User: What chemical problem does this site on the Sce7726 family protein from Xanthomonadales pose for a nanobody?

Model: It combines a helix rich in small residues, a strand with exposed backbone, and scattered charges. A binder has to cover the nonpolar surface while giving any buried polar group a partner. All the structures and outcomes here are computed, and none is a laboratory measurement.

User: These are the sequences, each numbered consecutively, without antibody numbering.

Target: MRELQIKQALAGHLAKEAEINQVSLIEELRLHGGEVRADLVLVEQMHCFEIKSEADSLARLINQGSRYGWVFDRVTLVMAPCHVARAMELLPPWWGAMVVDSQTGTFRRLREAGLNVRHKATSLASILNREEALEVLRREGLIKGWRSKSLYLIQQHIVQTFELDEIREHIRAALLARAGSVSSLH

Starting nanobody: QVQLQESGGGLVQAGGSLRLSCAASGILSNVVAMAWYRQTPGKQRERIAIIEVGGYTGYVDSVKGRFTISRDDAKNTMYLQMNSLIPEDTAVYYCNLQRFVGGVLRAFWGRGTQVTVSS

Co-folded model of the target and the binder:
Amino acid sequence: MRELQIKQALAGHLAKEAEINQVSLIEELRLHGGEVRADLVLVEQMHCFEIKSEADSLARLINQGSRYGWVFDRVTLVMAPCHVARAMELLPPWWGAMVVDSQTGTFRRLREAGLNVRHKATSLASILNREEALEVLRREGLIKGWRSKSLYLIQQHIVQTFELDEIREHIRAALLARAGSVSSLH
Amino acid sequence: QVQLQESGGGLVQAGGSLRLSCAASGILSNVVAMAWYRQTPGKQRERIAIIEVGGYTGYVDSVKGRFTISRDDAKNTMYLQMNSLIPEDTAVYYCNLQRFVGGVLRAFWGRGTQVTVSS
Repeated sequence: MRELQIKQALAGHLAKEAEINQVSLIEELRLHGGEVRADLVLVEQMHCFEIKSEADSLARLINQGSRYGWVFDRVTLVMAPCHVARAMELLPPWWGAMVVDSQTGTFRRLREAGLNVRHKATSLASILNREEALEVLRREGLIKGWRSKSLYLIQQHIVQTFELDEIREHIRAALLARAGSVSSLH
Repeated sequence: QVQLQESGGGLVQAGGSLRLSCAASGILSNVVAMAWYRQTPGKQRERIAIIEVGGYTGYVDSVKGRFTISRDDAKNTMYLQMNSLIPEDTAVYYCNLQRFVGGVLRAFWGRGTQVTVSS
């Protein structure tokens, strides 16, 4: 199976448990100015799913893992069977692992994802667009004097003003709102 | 916009069969899955069958072996073949489609069709 086919099957798999509760999945989420792109994000859990098809190399997995760990609460590698032995040697213990059956398109979990503790406030804040960053300040009653500042300055102010856990929750809320605004277009 | 139209519901005697259809129209790019849900008064809507774009199908235990979900991609139509119907299958049946819109997975729903199974 190619990466796109795995991603589509994984999205269907993750959406199965959300029969009445909405599941917010974002594909191709850009991080760090576009240097890294998360394949699939389950926003409610801040859970990133990295996909390695049979055609993909594991060469950059450690570097990608570090950048995901600066942002996400959980990371799971979803891989073709040919990668299992090598990937399980390379993966940090807190990463989850899943294998896709390329004949059926079904998934088997090899290891549950643990909770990440390596978040970086600057990496989290950099996910916000200008409107989202201003909305963080508005909701906290801190927007006075910031409406005309550059995005970079607003993001730095968020980093300096809030504790890491508050920033994590603001980012999660912003991504949930981003997902909701698409559904409310009329 | 995606539009879903169910058909094939109605009244049937226990032991009988029905075939539900769901015709999909509009923007159908990046579809991930289609599903059938059902709802009885006072209960939450339950997903009973799903068909993923890769061909995987899944069923809840209460309908396994009696219901079959299928898809005709040329007609953009999903079906639910319902055999050996029992009164407990009485519900409104909804068609559901999931696709990515602007990078976010979205669900689309039909209006529903009533299935009534008499004893």

What does Leu105Trp do in the nanobody's CDR3?

Model: Leu105 lies against target Leu25, and their backbones share a hydrogen bond. With tryptophan, computed binding goes down. The mutant has no reliable placement on the target; the indole may be too bulky to let the backbones pair.

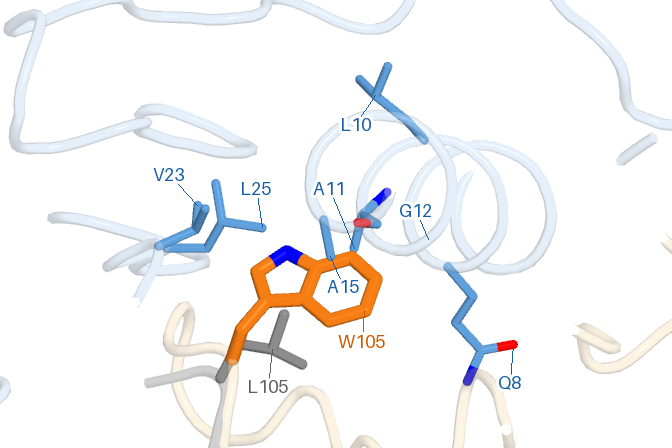
Leu105Trp overlaid on the earlier pose near target Val23 and Leu25, with the old side chain gray, the new one orange and target residues blue. In every panel, a dashed line is a polar contact in that particular model; the text goes by what most predictions agree on, which may be fewer bonds.

User: What about Val53Ile, Phe100Tyr and Leu105Tyr together?

Model: Val53 in CDR2 grazes target Gln8. Phe100 in CDR3 contacts target Ala11, Leu25, Glu27 and Leu40, while Leu105 pairs with that same Leu25. The combination is predicted to destabilize the complex, and its pose is uncertain. Burying new hydroxyls could be costly, but no single mutation can be blamed.

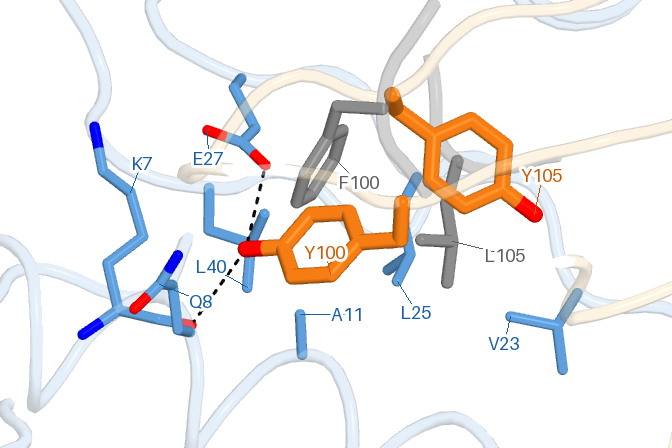
Phe100Tyr and Leu105Tyr with target Ala11, Val23, Leu25, Glu27 and Leu40.

User: And Phe100Gly alone?

Model: This removes the ring that spans the target's helical Ala11 and the strand residues Leu25, Glu27 and Leu40. The calculation disfavors it and finds no dependable pose. Glycine presumably leaves that patch uncovered and loosens the loop.

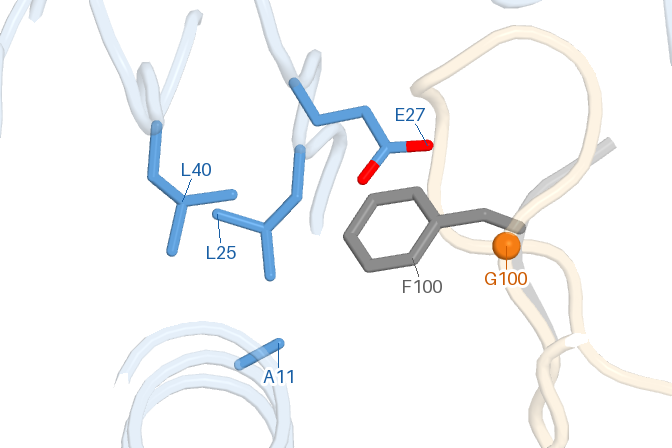
Phe100Gly overlaid on the earlier pose beside target Ala11, Leu25, Glu27 and Leu40.

User: How does Phe100Ser compare?

Model: Serine replaces the same ring on the same largely nonpolar patch. This mutant is predicted to bind more weakly than the start, with no settled position. A short polar side chain probably cannot replace the ring's hydrophobic contact.

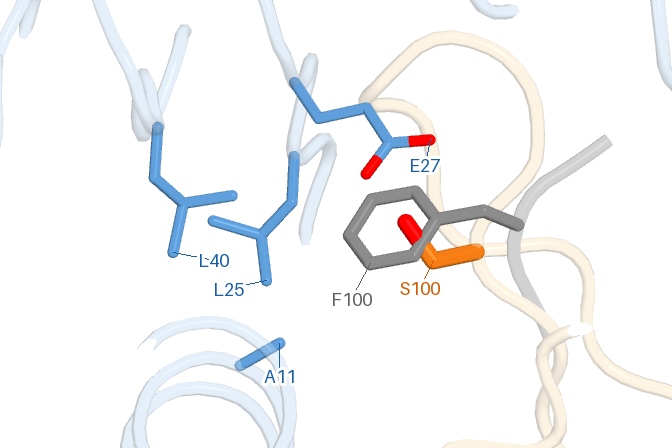
Phe100Ser overlaid on the earlier pose beside target Ala11, Leu25, Glu27 and Leu40.

User: What happens with Val32Phe in CDR1?

Model: Val32 rests on Ala11 of the target helix. The mutation is predicted to be deleterious, and no trustworthy pose emerges. The helix likely sits too close to admit a ring.

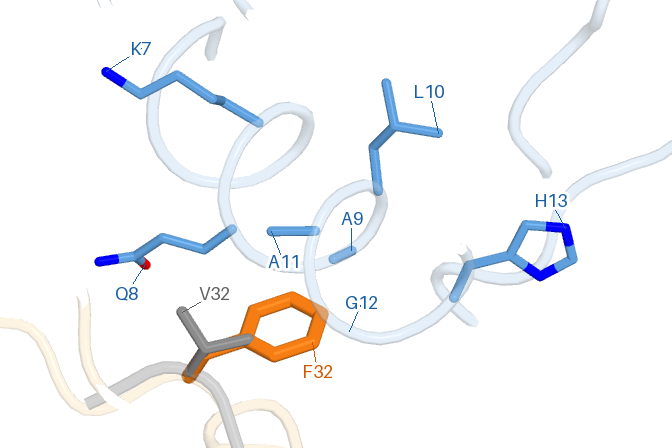
Val32Phe overlaid on the earlier pose near target Gln8, Ala11 and Gly12.

User: And Tyr56His in CDR2?

Model: Tyr56 leans on target Lys16 and Thr106. Computed binding goes up sharply, making this mutant the running best. His56 keeps both contacts and adds a hydrogen bond to the backbone of target Thr104. The pose shifts: binder Ile50 gains target Ala15, binder Glu52 gains target Lys16, and binder Arg106 loses target Ser183. The smaller ring seems to put a polar nitrogen within reach of the backbone, letting CDR2 settle against the helix.

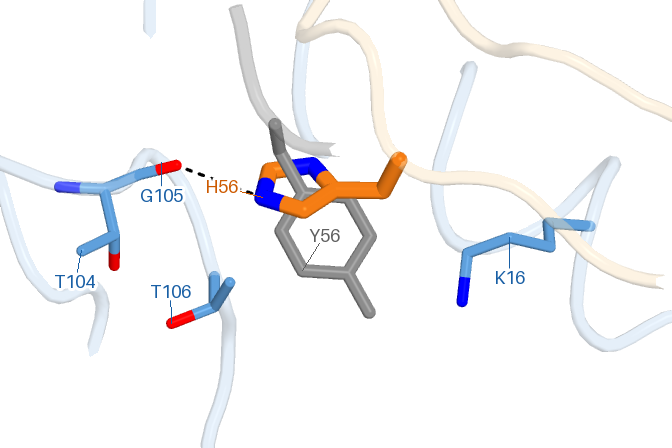
Tyr56His with target Lys16, Thr104, Gly105 and Thr106.

User: With His56 in place, what does Val32Tyr do?

Model: Val32 still sits on target Ala11. Tyrosine is strongly disfavored by the calculation, leaving the binder's placement unresolved. As with phenylalanine, crowding against the helix is the likely cause.

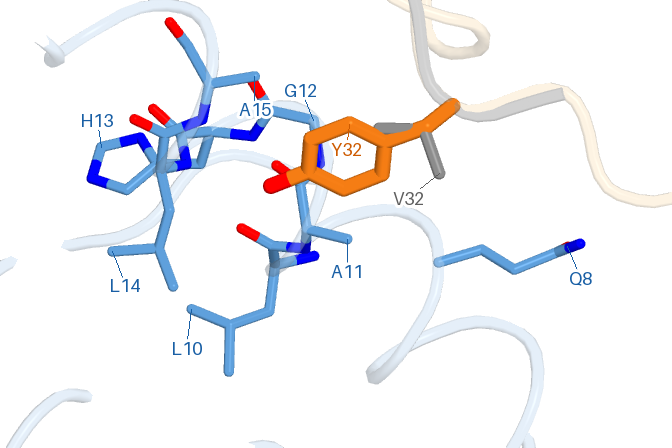
Val32Tyr overlaid on the earlier pose near target Ala11, Gly12 and Ala15.

User: How about Ile50Leu, Phe100Val and Ala107Pro?

Model: Ile50 in CDR2 touches target Ala15 and Lys16, Phe100 covers the patch around target Leu25, and Ala107 in CDR3 brushes target Gln22 and Ser183. Together the mutations are predicted to destabilize the complex greatly, with no reliable pose. Valine may underfill the patch and proline may distort the loop, though their effects cannot be separated.

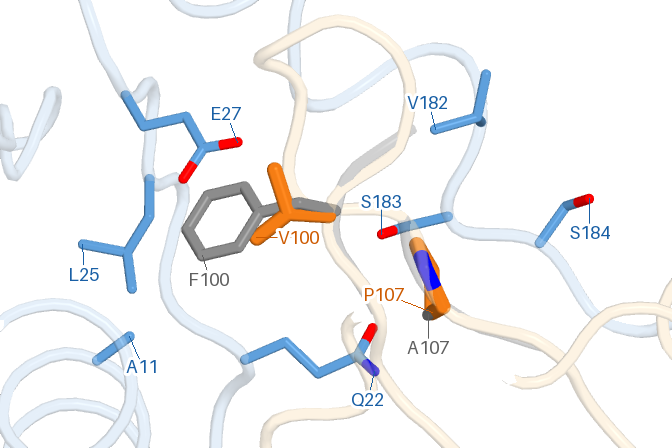
Phe100Val and Ala107Pro overlaid on the earlier pose near target Ala11, Gln22, Leu25 and Ser183.

User: And Asn30Thr, Phe100Leu and Leu105Phe?

Model: Asn30 in CDR1 only skims target Gln8, while Phe100 and Leu105 both press on target Leu25. Computed binding falls steeply, and the pose is undetermined. Swapping the two hydrophobic residues preserves their combined bulk, so shape may matter, although Thr30 could also contribute.

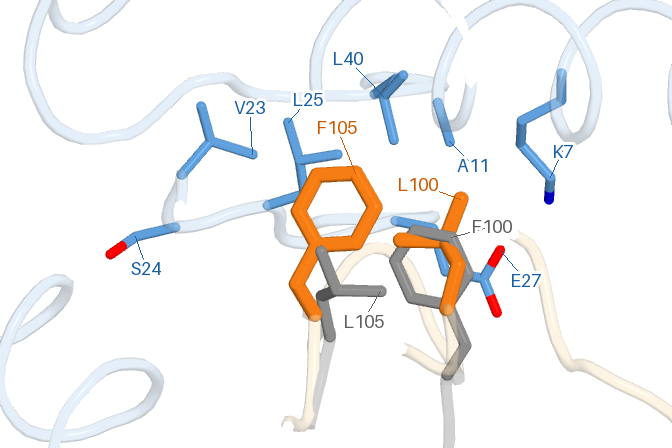
Phe100Leu and Leu105Phe overlaid on the earlier pose near target Ala11, Val23, Leu25 and Leu40.

User: What does Asn30Asp do by itself?

Model: It puts a charge where Asn30 has just a glancing contact with target Gln8. The mutation is predicted to be neutral and is not carried forward. Asp30 forms a hydrogen bond to Gln8, but at the interface's edge this may merely replace bonds to water.

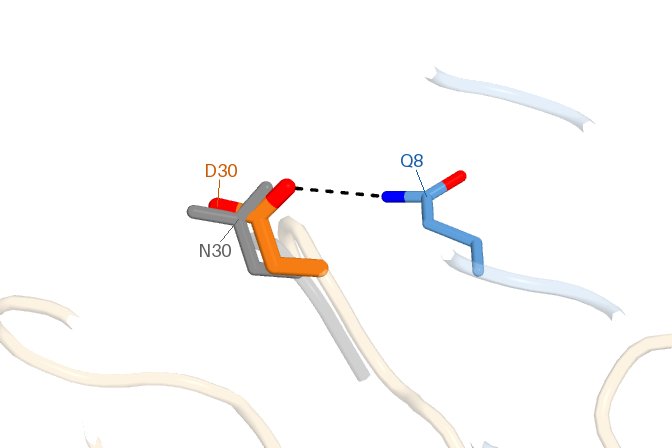
Asn30Asp with target Gln8.

User: What about Ala107Ile?

Model: Ala107 hardly reaches target Gln22 and Ser183. The mutant is predicted to bind much more weakly. Ile107 does sit against Gln22, so the contacts do not explain the loss. A branched side chain might strain CDR3.

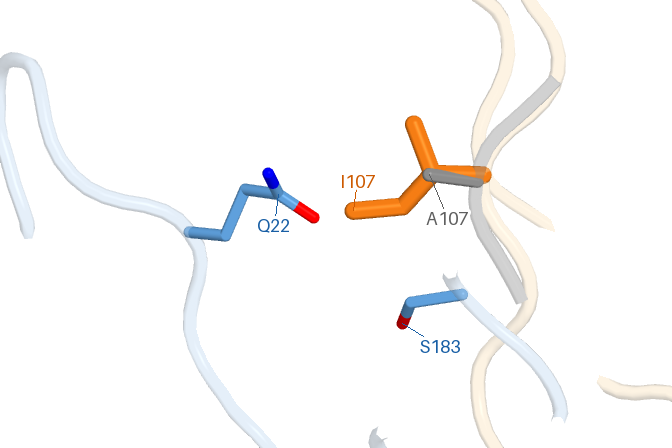
Ala107Ile with target Gln22 and Ser183.

User: And Glu52Thr in CDR2?

Model: Glu52 lies against target Gly12 and Lys16. Threonine is predicted to be beneficial, and this mutant becomes the running best. Thr52 touches the same two residues, so the contacts leave the gain unexplained. Perhaps a short, uncharged side chain is easier to bury against the helix than a carboxylate, even with lysine nearby.

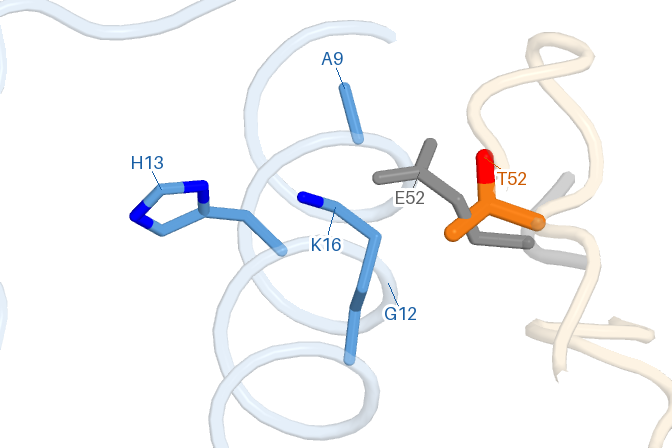
Glu52Thr with target Ala9, Gly12, His13 and Lys16.

User: With Thr52 and His56 kept, how do Asn30Thr, Ile50Pro and Leu105Tyr fare?

Model: Asn30 is at the fringe by target Gln8, Ile50 covers target Ala15 and Lys16, and Leu105 pairs with target Leu25. The set is predicted to be highly deleterious and yields no dependable pose. Proline could disrupt the binder's own strand, and a ring at 105 is again suspect, but neither is isolated here.

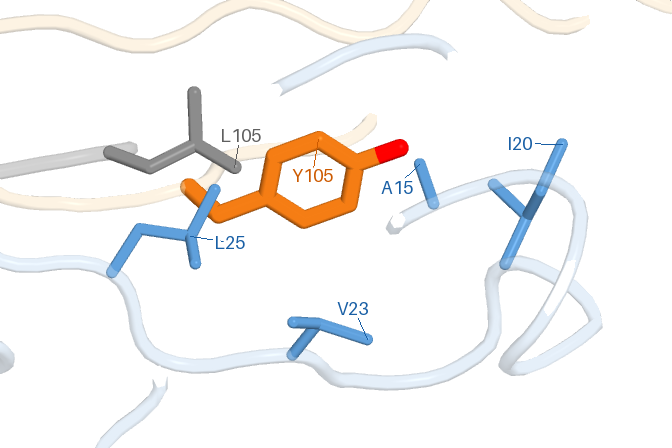
Leu105Tyr with target Ala15, Ile20, Val23 and Leu25.

User: What about Val31Asn, His56Trp and Gly103Asp?

Model: Val31 in CDR1 has no lasting target contact. His56 bonds to target Thr104 and touches Thr106, while Gly103 in CDR3 makes a backbone hydrogen bond with target Glu27. The calculation strongly disfavors the trio and cannot place it with confidence. Tryptophan may not fit the histidine's spot, and aspartate may repel Glu27; either could contribute.

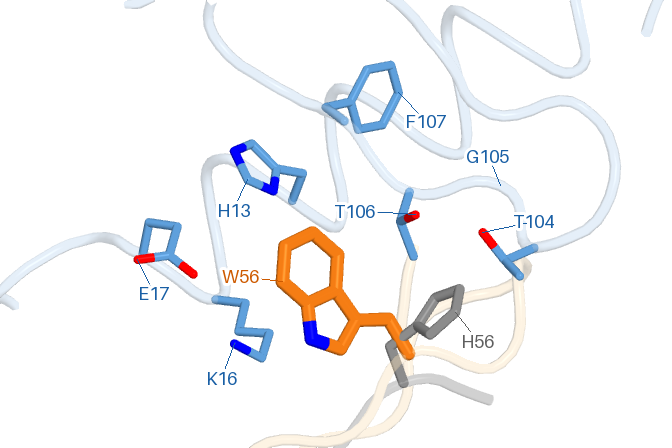
His56Trp with target Lys16, Thr104, Gly105 and Thr106.

User: And Gly103Asn alone?

Model: Gly103 meets target Glu27 through backbone only. Computed binding stays about level, so the running best keeps glycine. Asn103 retains that bond, adds another to Glu27's backbone and lies against the residue. However, binder His56 loses target Thr106 and binder Phe100 loses target Leu40, so gains and losses may cancel.

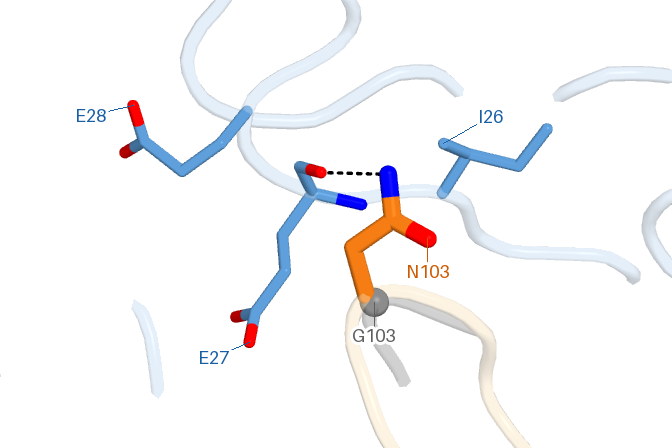
Gly103Asn with target Ile26, Glu27 and Glu28.

User: What do Val32Ile, Gly54Thr and Arg99Lys do?

Model: Val32 touches target Ala11, whereas Gly54 in CDR2 and Arg99 in CDR3 have no consistent partner. The combination is predicted to stabilize the complex and becomes the running best. Ile32 reaches target Ala11 and Gly12, Thr54 meets target Ala9, and Lys99 still has no steady contact. Binder Val53 and His56 gain target Gln8 and Gly105, respectively, while framework Arg47 loses a hydrogen bond to target Ala18. Modest additions of bulk probably cover the helix better, but the credit belongs to the set.

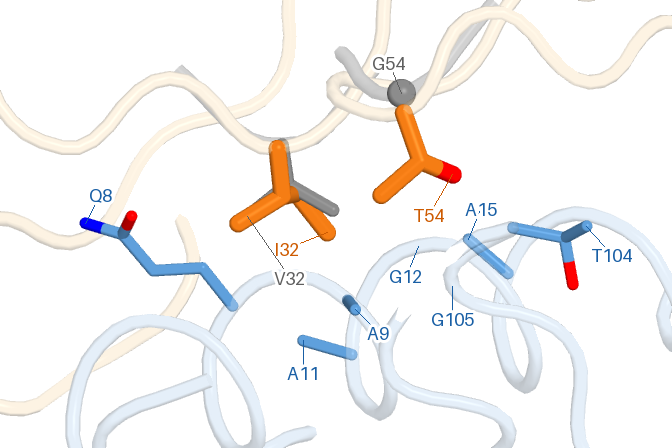
Val32Ile and Gly54Thr with target Gln8, Ala9, Ala11 and Gly12.

User: Which design is best overall?

Model: The one carrying Val32Ile, Glu52Thr, Gly54Thr, Tyr56His and Arg99Lys. It has a confidently modelled interface and is predicted to bind far more tightly than the start.

Its sequence: QVQLQESGGGLVQAGGSLRLSCAASGILSNVIAMAWYRQTPGKQRERIAIITVTGHTGYVDSVKGRFTISRDDAKNTMYLQMNSLIPEDTAVYYCNLQKFVGGVLRAFWGRGTQVTVSS

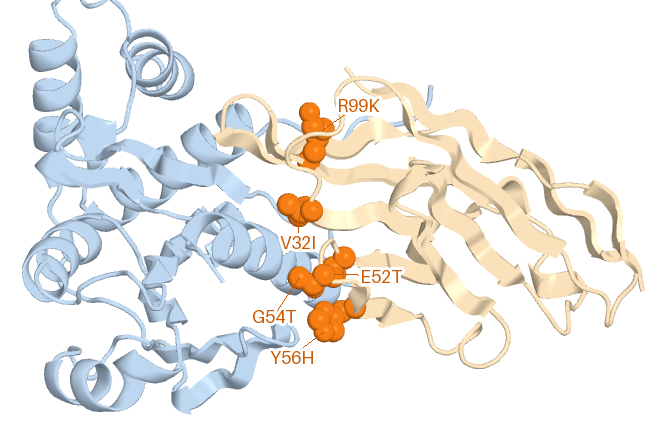
The whole final complex, with the target pale blue, the binder pale orange and side chains that differ from the start as orange spheres.

User: So what does this target want from a binder?

Model: The predictions favor a CDR3 with Phe100 spanning target Ala11, Leu25, Glu27 and Leu40, and with the backbones of Gly103 and Leu105 bonded to the target strand. Position 103 also tolerates asparagine. Binder Val104 and Arg106 hold target Ala179, and framework Trp109 meets target Leu185.

Along the target helix from Gln8 to Lys16, they favor compact, uncharged side chains: Ile32, Ile50, Thr52, Val53 and Thr54. Framework Arg47 bonds to the backbone of target Ala15, Lys16 and Glu19, while His56 offers a small polar ring to the backbone of target Thr104.

They disfavor aromatic rings at binder position 32, tryptophan at 105, glycine or serine at 100, and isoleucine at 107. Other rings at 105 and other replacements at 100 are suspect, though seen only in combinations. An extra hydrogen bond, as at 30 or 103, does not by itself ensure tighter predicted binding.